Q: The target is a DUF3781 domain-containing protein from Companilactobacillus.

Target sequence: MIPTREEFLEKVCYTPLVFGRVTKKLVVNMSIADIKNLVNKIIIDPETTIIKEGKNYYLQNKDIELVINSYNFRLITANRK

Starting binder sequence: NEDEIEEELEEIEDVDELYKRVMKILEQMEKLYEKSKDKEKMKFYLEIIDGYYQLLDENDFTKEELLKIARILRKYRREMREIVENQ

Predicted complex (target, then binder):
């Protein structure tokens, strides 16, 4: 069952090292706050598709994919497609 | 008591439930990292936490493999507890 976007916004969380991973994978120069804002923006955007595959939710918005763990809502990585 | 905990984990037949137990250990390690006063001393453990999150994301593990991961993480969690308790 896919959580609501409100539940994602409330529960999404981060390890300290994920921010460096996101900047590398997306090839961007963003602060931690900017990354969190991007993640929140993707979560709330009605155009974002959300699927669960295995242990993770995959949130696809334009050319960005967020990978969020389904048990603890941790951002695992972000990919540019 | 590590023996009692290990027996409890070995009794779990559902791989998904065992995975949840491994994820719980990682969450507890993160909380220990947050409690630590000397983040540089704990940097090794932060790398372990991050590495296992990626490993678990990228792979589907068998029961035996998840048990091995749990044992490794419980060892690191104990080390972190000792550091936090002695600071």

A: Every structure and binding outcome here is computed, not measured.

Q: The first step pairs E27H, in the binder's second helix, with D60P, in a loop. The starting design has no reliable placement on the target, so neither old residue has known contacts. Is the variant predicted to bind better or worse?

A: Worse. Its placement is also uncertain, so contacts offer no explanation, and neither mutation can be blamed alone. The starting design remains the current lead.

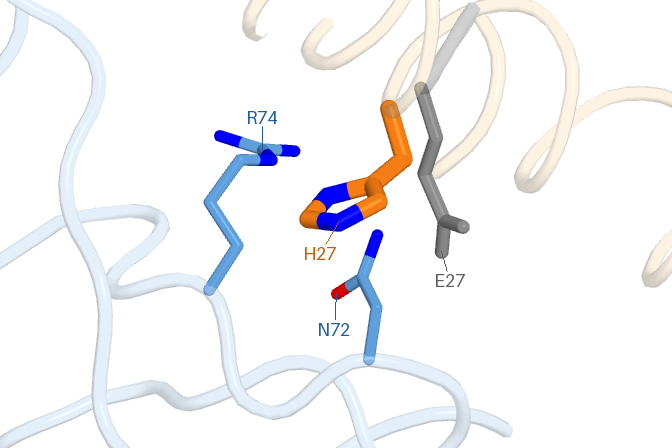
E27H near target N72 and R74, with the old side chain gray, the new one orange and target residues blue. Dashes in these pictures mark polar contacts in a single prediction; the text goes by what most predictions agree on, which may be fewer bonds.

Q: Y53R replaces a tyrosine in the binder's third helix, again without established contacts. Good or bad for predicted binding?

A: Bad, and it is dropped. No dependable binding mode emerges. Trading an aromatic ring for a flexible, charged chain may remove a useful packing surface.

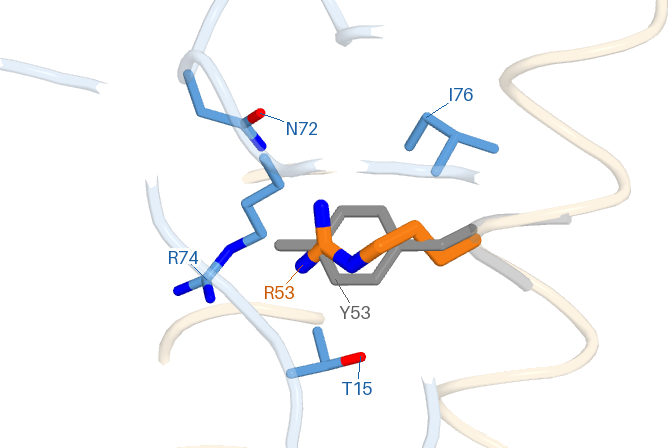
Y53R with target T15, N72, R74 and I76.

Q: D60Y changes the loop aspartate, whose partners are unknown. True or false: the modelled binder no longer binds as well as the current lead.

A: False; it is predicted to bind about as well. The new tyrosine rests against target K55, as aromatic rings often do along a lysine chain, but this brings no clear gain and is not kept.

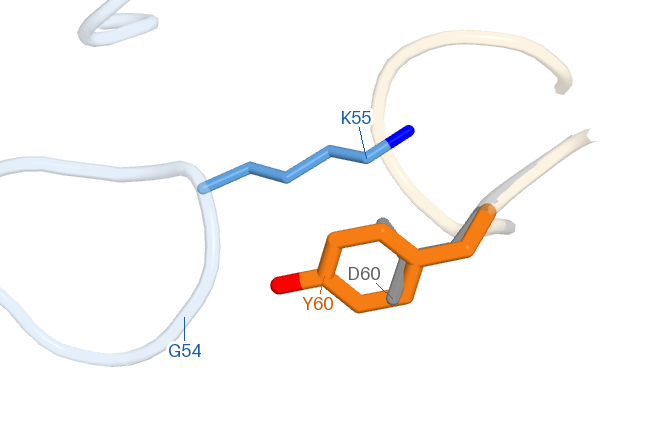
D60Y near target G54 and K55, with the old binder laid onto the new pose.

Q: D50Q alters a third-helix aspartate with no assigned contacts. Is the computed effect on affinity enhancing, neutral or detrimental?

A: Detrimental, so the lead stands. Glutamine is longer and uncharged, and either difference could matter, but the complex is too uncertain to say.

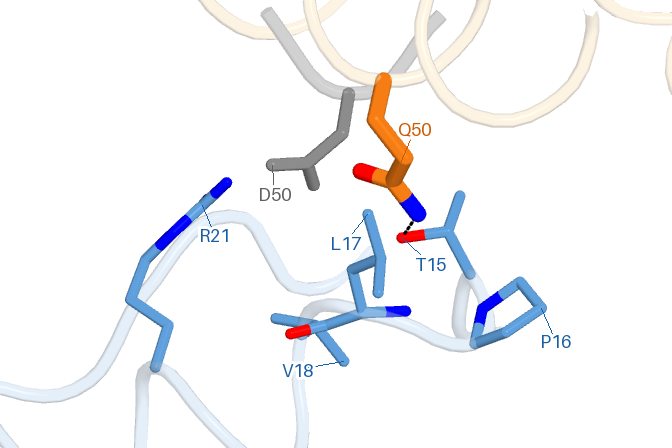
D50Q with target T15, P16, L17, V18 and R21.

Q: Y53E puts an acid in place of the third-helix tyrosine, still without known partners. Would predicted binding be better or worse?

A: Worse, and the binder still finds no settled position. Both charges now do worse than tyrosine here, which suggests that the ring itself is useful. Y53 stays.

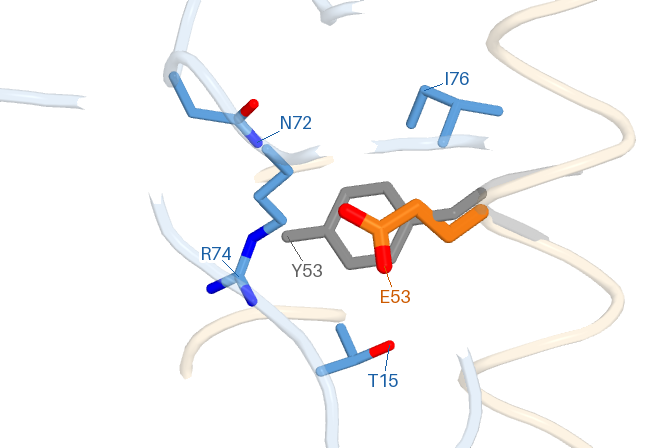
Y53E with target T15, N72, R74 and I76.

Q: K20R in the second helix comes with D50P in the third. Neither old residue has a defined contact. Good or bad for modelled binding?

A: Bad, and both are discarded. The placement stays unresolved. Proline lacks the backbone hydrogen that a helix needs, making D50P a plausible cause, though its effect is not separated from that of K20R.

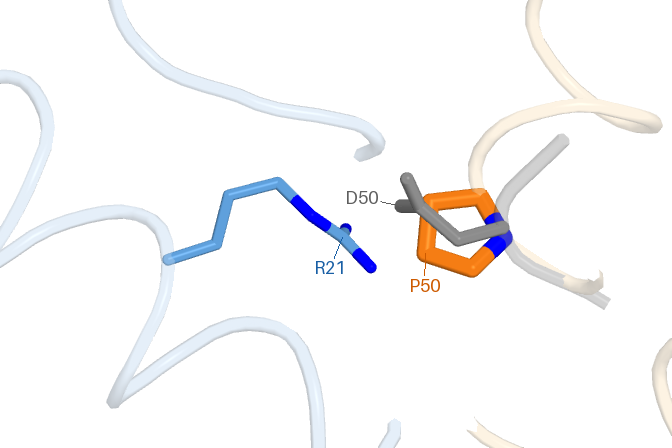
D50P near target R21, with the old binder laid onto the new pose.

Q: E58K reverses a charge on the third helix, at a glutamate with no identified partner. True or false: predicted binding falls below that of the current lead.

A: False; it is predicted to bind better, and this becomes the current lead. The binder now has a defined placement, yet K58 makes no consistent contact with the target, so its contacts don't explain the gain. It may ease repulsion within this very acidic binder.

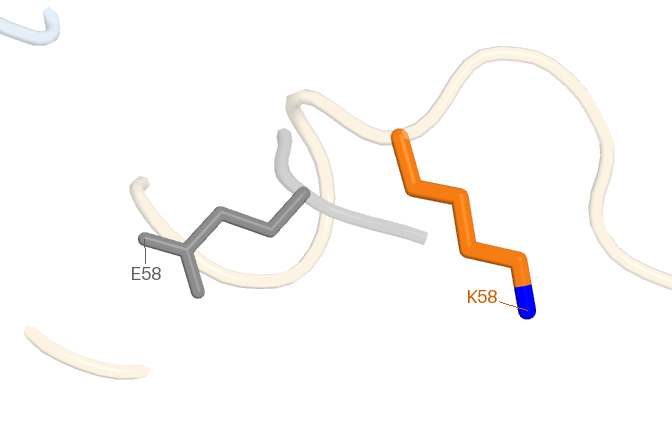
E58K, with no target residue close enough to be drawn.

Q: M23K changes a second-helix methionine that lies against target Y71. Enhancing, neutral or detrimental for predicted affinity?

A: Strongly detrimental, so M23 stays. The binder loses its defined placement. Methionine offers the tyrosine ring a nonpolar surface, whereas lysine probably brings a charge into a spot where it is poorly accommodated.

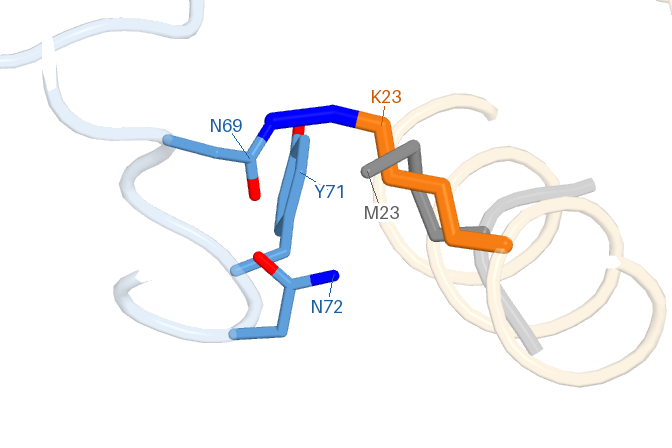
M23K with target N69, Y71 and N72.

Q: Now Y19P with L46Q. Binder Y19, in the second helix, touches target K55 and hydrogen-bonds to target N69. Binder L46, in the third, sits against target P16 and L17. Better or worse in the prediction?

A: Far worse, with no trustworthy placement, and neither is kept. Proline removes the ring and hydroxyl and may distort the helix, while glutamine puts a polar group on a hydrophobic patch. Either or both could be responsible.

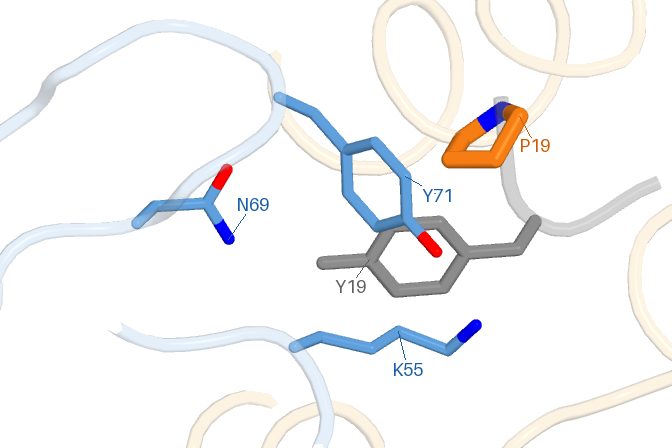
Y19P with target K55, N69 and Y71.

Q: What about D50N? In the current lead, binder D50 touches target L17 and forms a salt bridge with target R21. Good or bad for predicted binding?

A: Very bad. The complex becomes uncertain again, and the mutation is dropped. Asparagine is almost the same size as aspartate but neutral, so the charge pairing with the arginine probably matters. That also fits the result for glutamine.

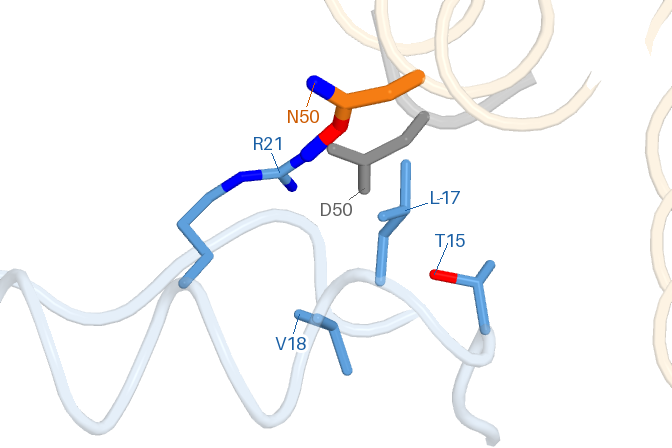
D50N with target T15, L17, V18 and R21.

Q: E27D shortens a second-helix glutamate that touches target N72 and hydrogen-bonds to it. True or false: the variant is expected to bind less well than the current lead.

A: True, predicted binding is weaker, and the placement is no longer dependable. Aspartate keeps the charge but is one carbon shorter, so reaching target N72 may be what counts. E27 stays.

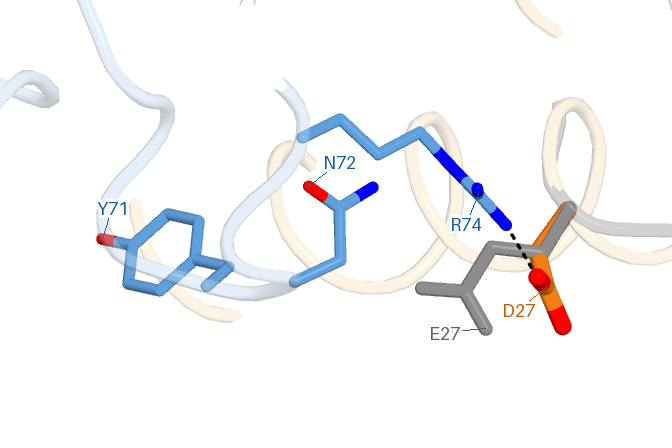
E27D with target Y71, N72 and R74.

Q: I48N and D57S both fall in the third helix. Binder I48 has no lasting target contact, while binder D57 hydrogen-bonds to target N56 through both backbone and side chain. How would you classify the computed effect on affinity?

A: Strongly enhancing, and both mutations enter the current lead. Binder S57 keeps the backbone bond to target N56 and gives up the side-chain one, while gaining a hydrogen bond to target N69 and contact with target I76. A small, neutral hydroxyl may fit beside that isoleucine better than a carboxylate does. Binder N48 makes no regular contact, so the serine is the likelier cause, but neither is tested alone.

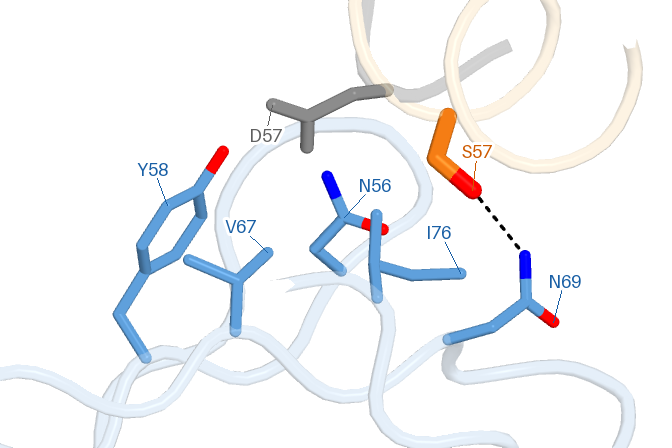
D57S with target N56, Y58, V67, N69 and I76.

Q: D50E comes with Q54M, one helical turn along. Binder D50 touches target L17 and pairs with target R21, and binder Q54 lies against that arginine and hydrogen-bonds to it. Would the pair be predicted to bind better or worse?

A: Far worse, so the lead is unchanged. Binder E50 still touches target L17, but now meets and hydrogen-bonds to target T15, and the salt bridge is gone. Binder M54 contacts target R21 and I76 without the hydrogen bond. The arginine thus loses both polar partners, a likely cost, though the blame cannot be divided between the mutations.

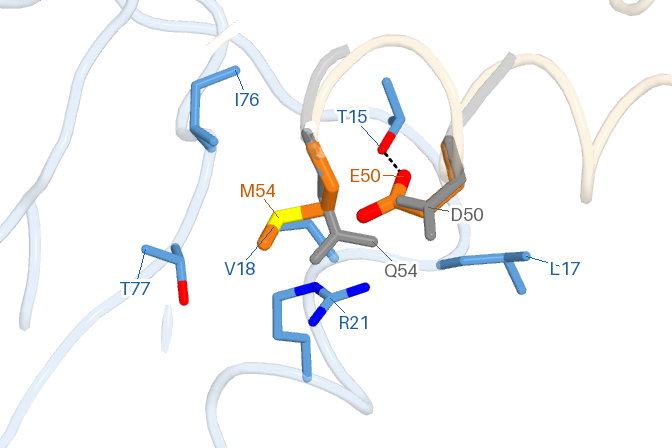
D50E and Q54M with target T15, L17, V18, R21, I76 and T77.

Q: M23L returns to the second-helix methionine that rests on target Y71. Good or bad for predicted binding?

A: Good, and it joins the current lead. Leucine keeps the contact with target Y71. Binder Y19 now touches that ring too, and binder D16 trades its salt bridge with target K55 for contact and a hydrogen bond with Y71. Leucine is nonpolar, unlike lysine, and less flexible than methionine, so it may help its neighbors settle around the tyrosine.

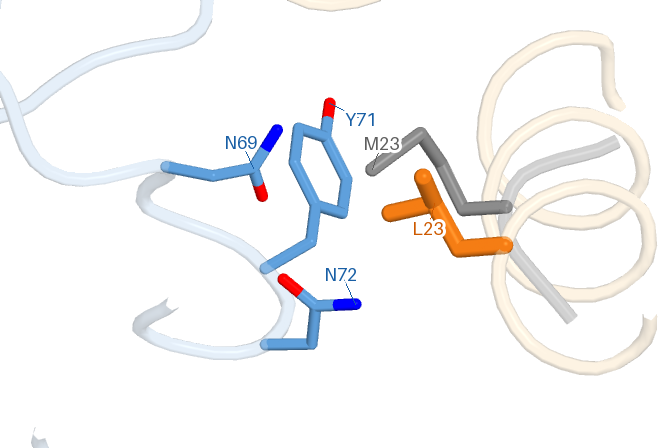
M23L with target N69, Y71 and N72.

Q: Take Y33M with Y53W. Binder Y33, in the second helix, leans on target P16. Binder Y53 touches target T15, R74 and I76, and hydrogen-bonds to target N72 and R74. True or false: modelled binding drops below that of the current lead.

A: True, predicted binding is much weaker, and both are rejected. Binder M33 has no stable target contact. Binder W53 touches target T15, N72 and R74, but loses the hydrogen bonds and the contact with I76. Elsewhere, binder E30 leaves target T15, and binder N59 gains a backbone hydrogen bond to target K55. Position 53 seems to need tyrosine's ring and hydroxyl together, consistent with arginine and glutamate doing worse, though losing Y33 may also contribute.

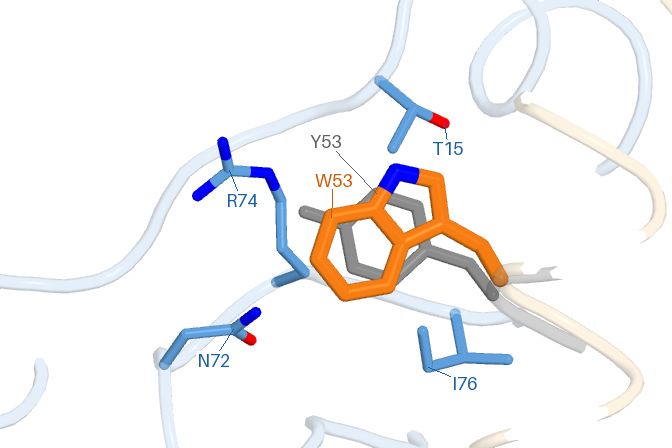
Y53W with target T15, N72, R74 and I76.

Q: E27T changes the glutamate that now hydrogen-bonds to target N72 and lies along target R74. Enhancing, neutral or detrimental for predicted affinity?

A: Strongly detrimental, and it is not kept. Threonine only grazes those residues, and binder E30 loses contact with target T15. Like aspartate, threonine is probably too short, and its branched shape is also less suited to a helix.

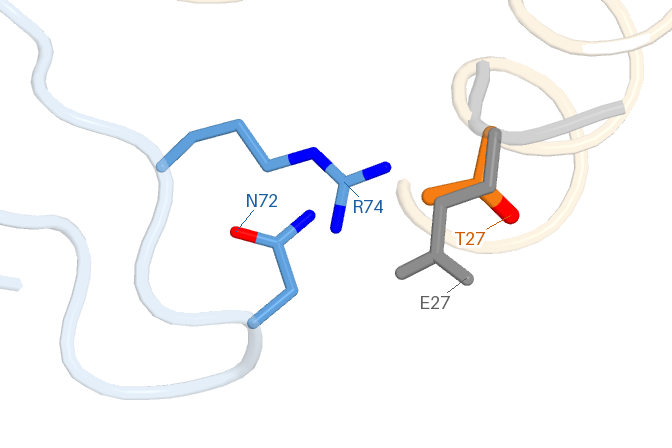
E27T with target N72 and R74.

Q: Which design is best overall?

A: The one carrying M23L, I48N, D57S and E58K. It has a confidently modelled interface and is predicted to bind far better than the start.

Final binder sequence: NEDEIEEELEEIEDVDELYKRVLKILEQMEKLYEKSKDKEKMKFYLENIDGYYQLLSKNDFTKEELLKIARILRKYRREMREIVENQ

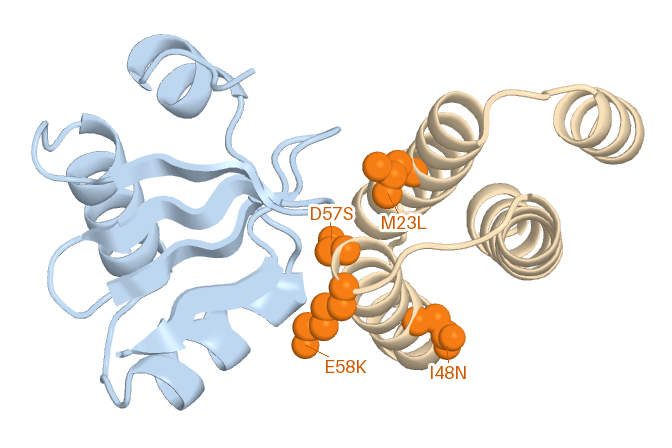
The whole final complex, with the target pale blue, the binder pale orange and side chains that differ from the start as orange spheres.

Q: What does this target want from a binder?

A: The predictions favor two helices that combine nonpolar packing with polar groups of the right reach. On the second helix, binder D16, Y19, K20 and L23 gather around target Y71, with a nonpolar side chain preferred at 23, and leucine over methionine. Binder Y19 also reaches target K55 and N69. Position 27 favors the long glutamate for target N72 and R74, and binder E30 forms a salt bridge with that arginine.

On the third helix, they favor a short acid at 50 facing target R21, tyrosine at 53 for both packing and hydrogen bonds, and a small serine at 57 beside target N56, N69 and I76. Lysine is preferred to glutamate at 58, despite making no steady contact. Binder Y33 and L46 cover the nonpolar patch at target P16 and L17, and binder Q54 rests on target R21, though these positions are changed only alongside others. In the loop, binder D60 pairs with target K55.

The predictions disfavor lysine at 23, shorter side chains at 27, a neutral amide at 50 and charged replacements at 53. With less certainty, because the mutations come in pairs, they also argue against glutamate at 50, tryptophan at 53 and proline within either helix.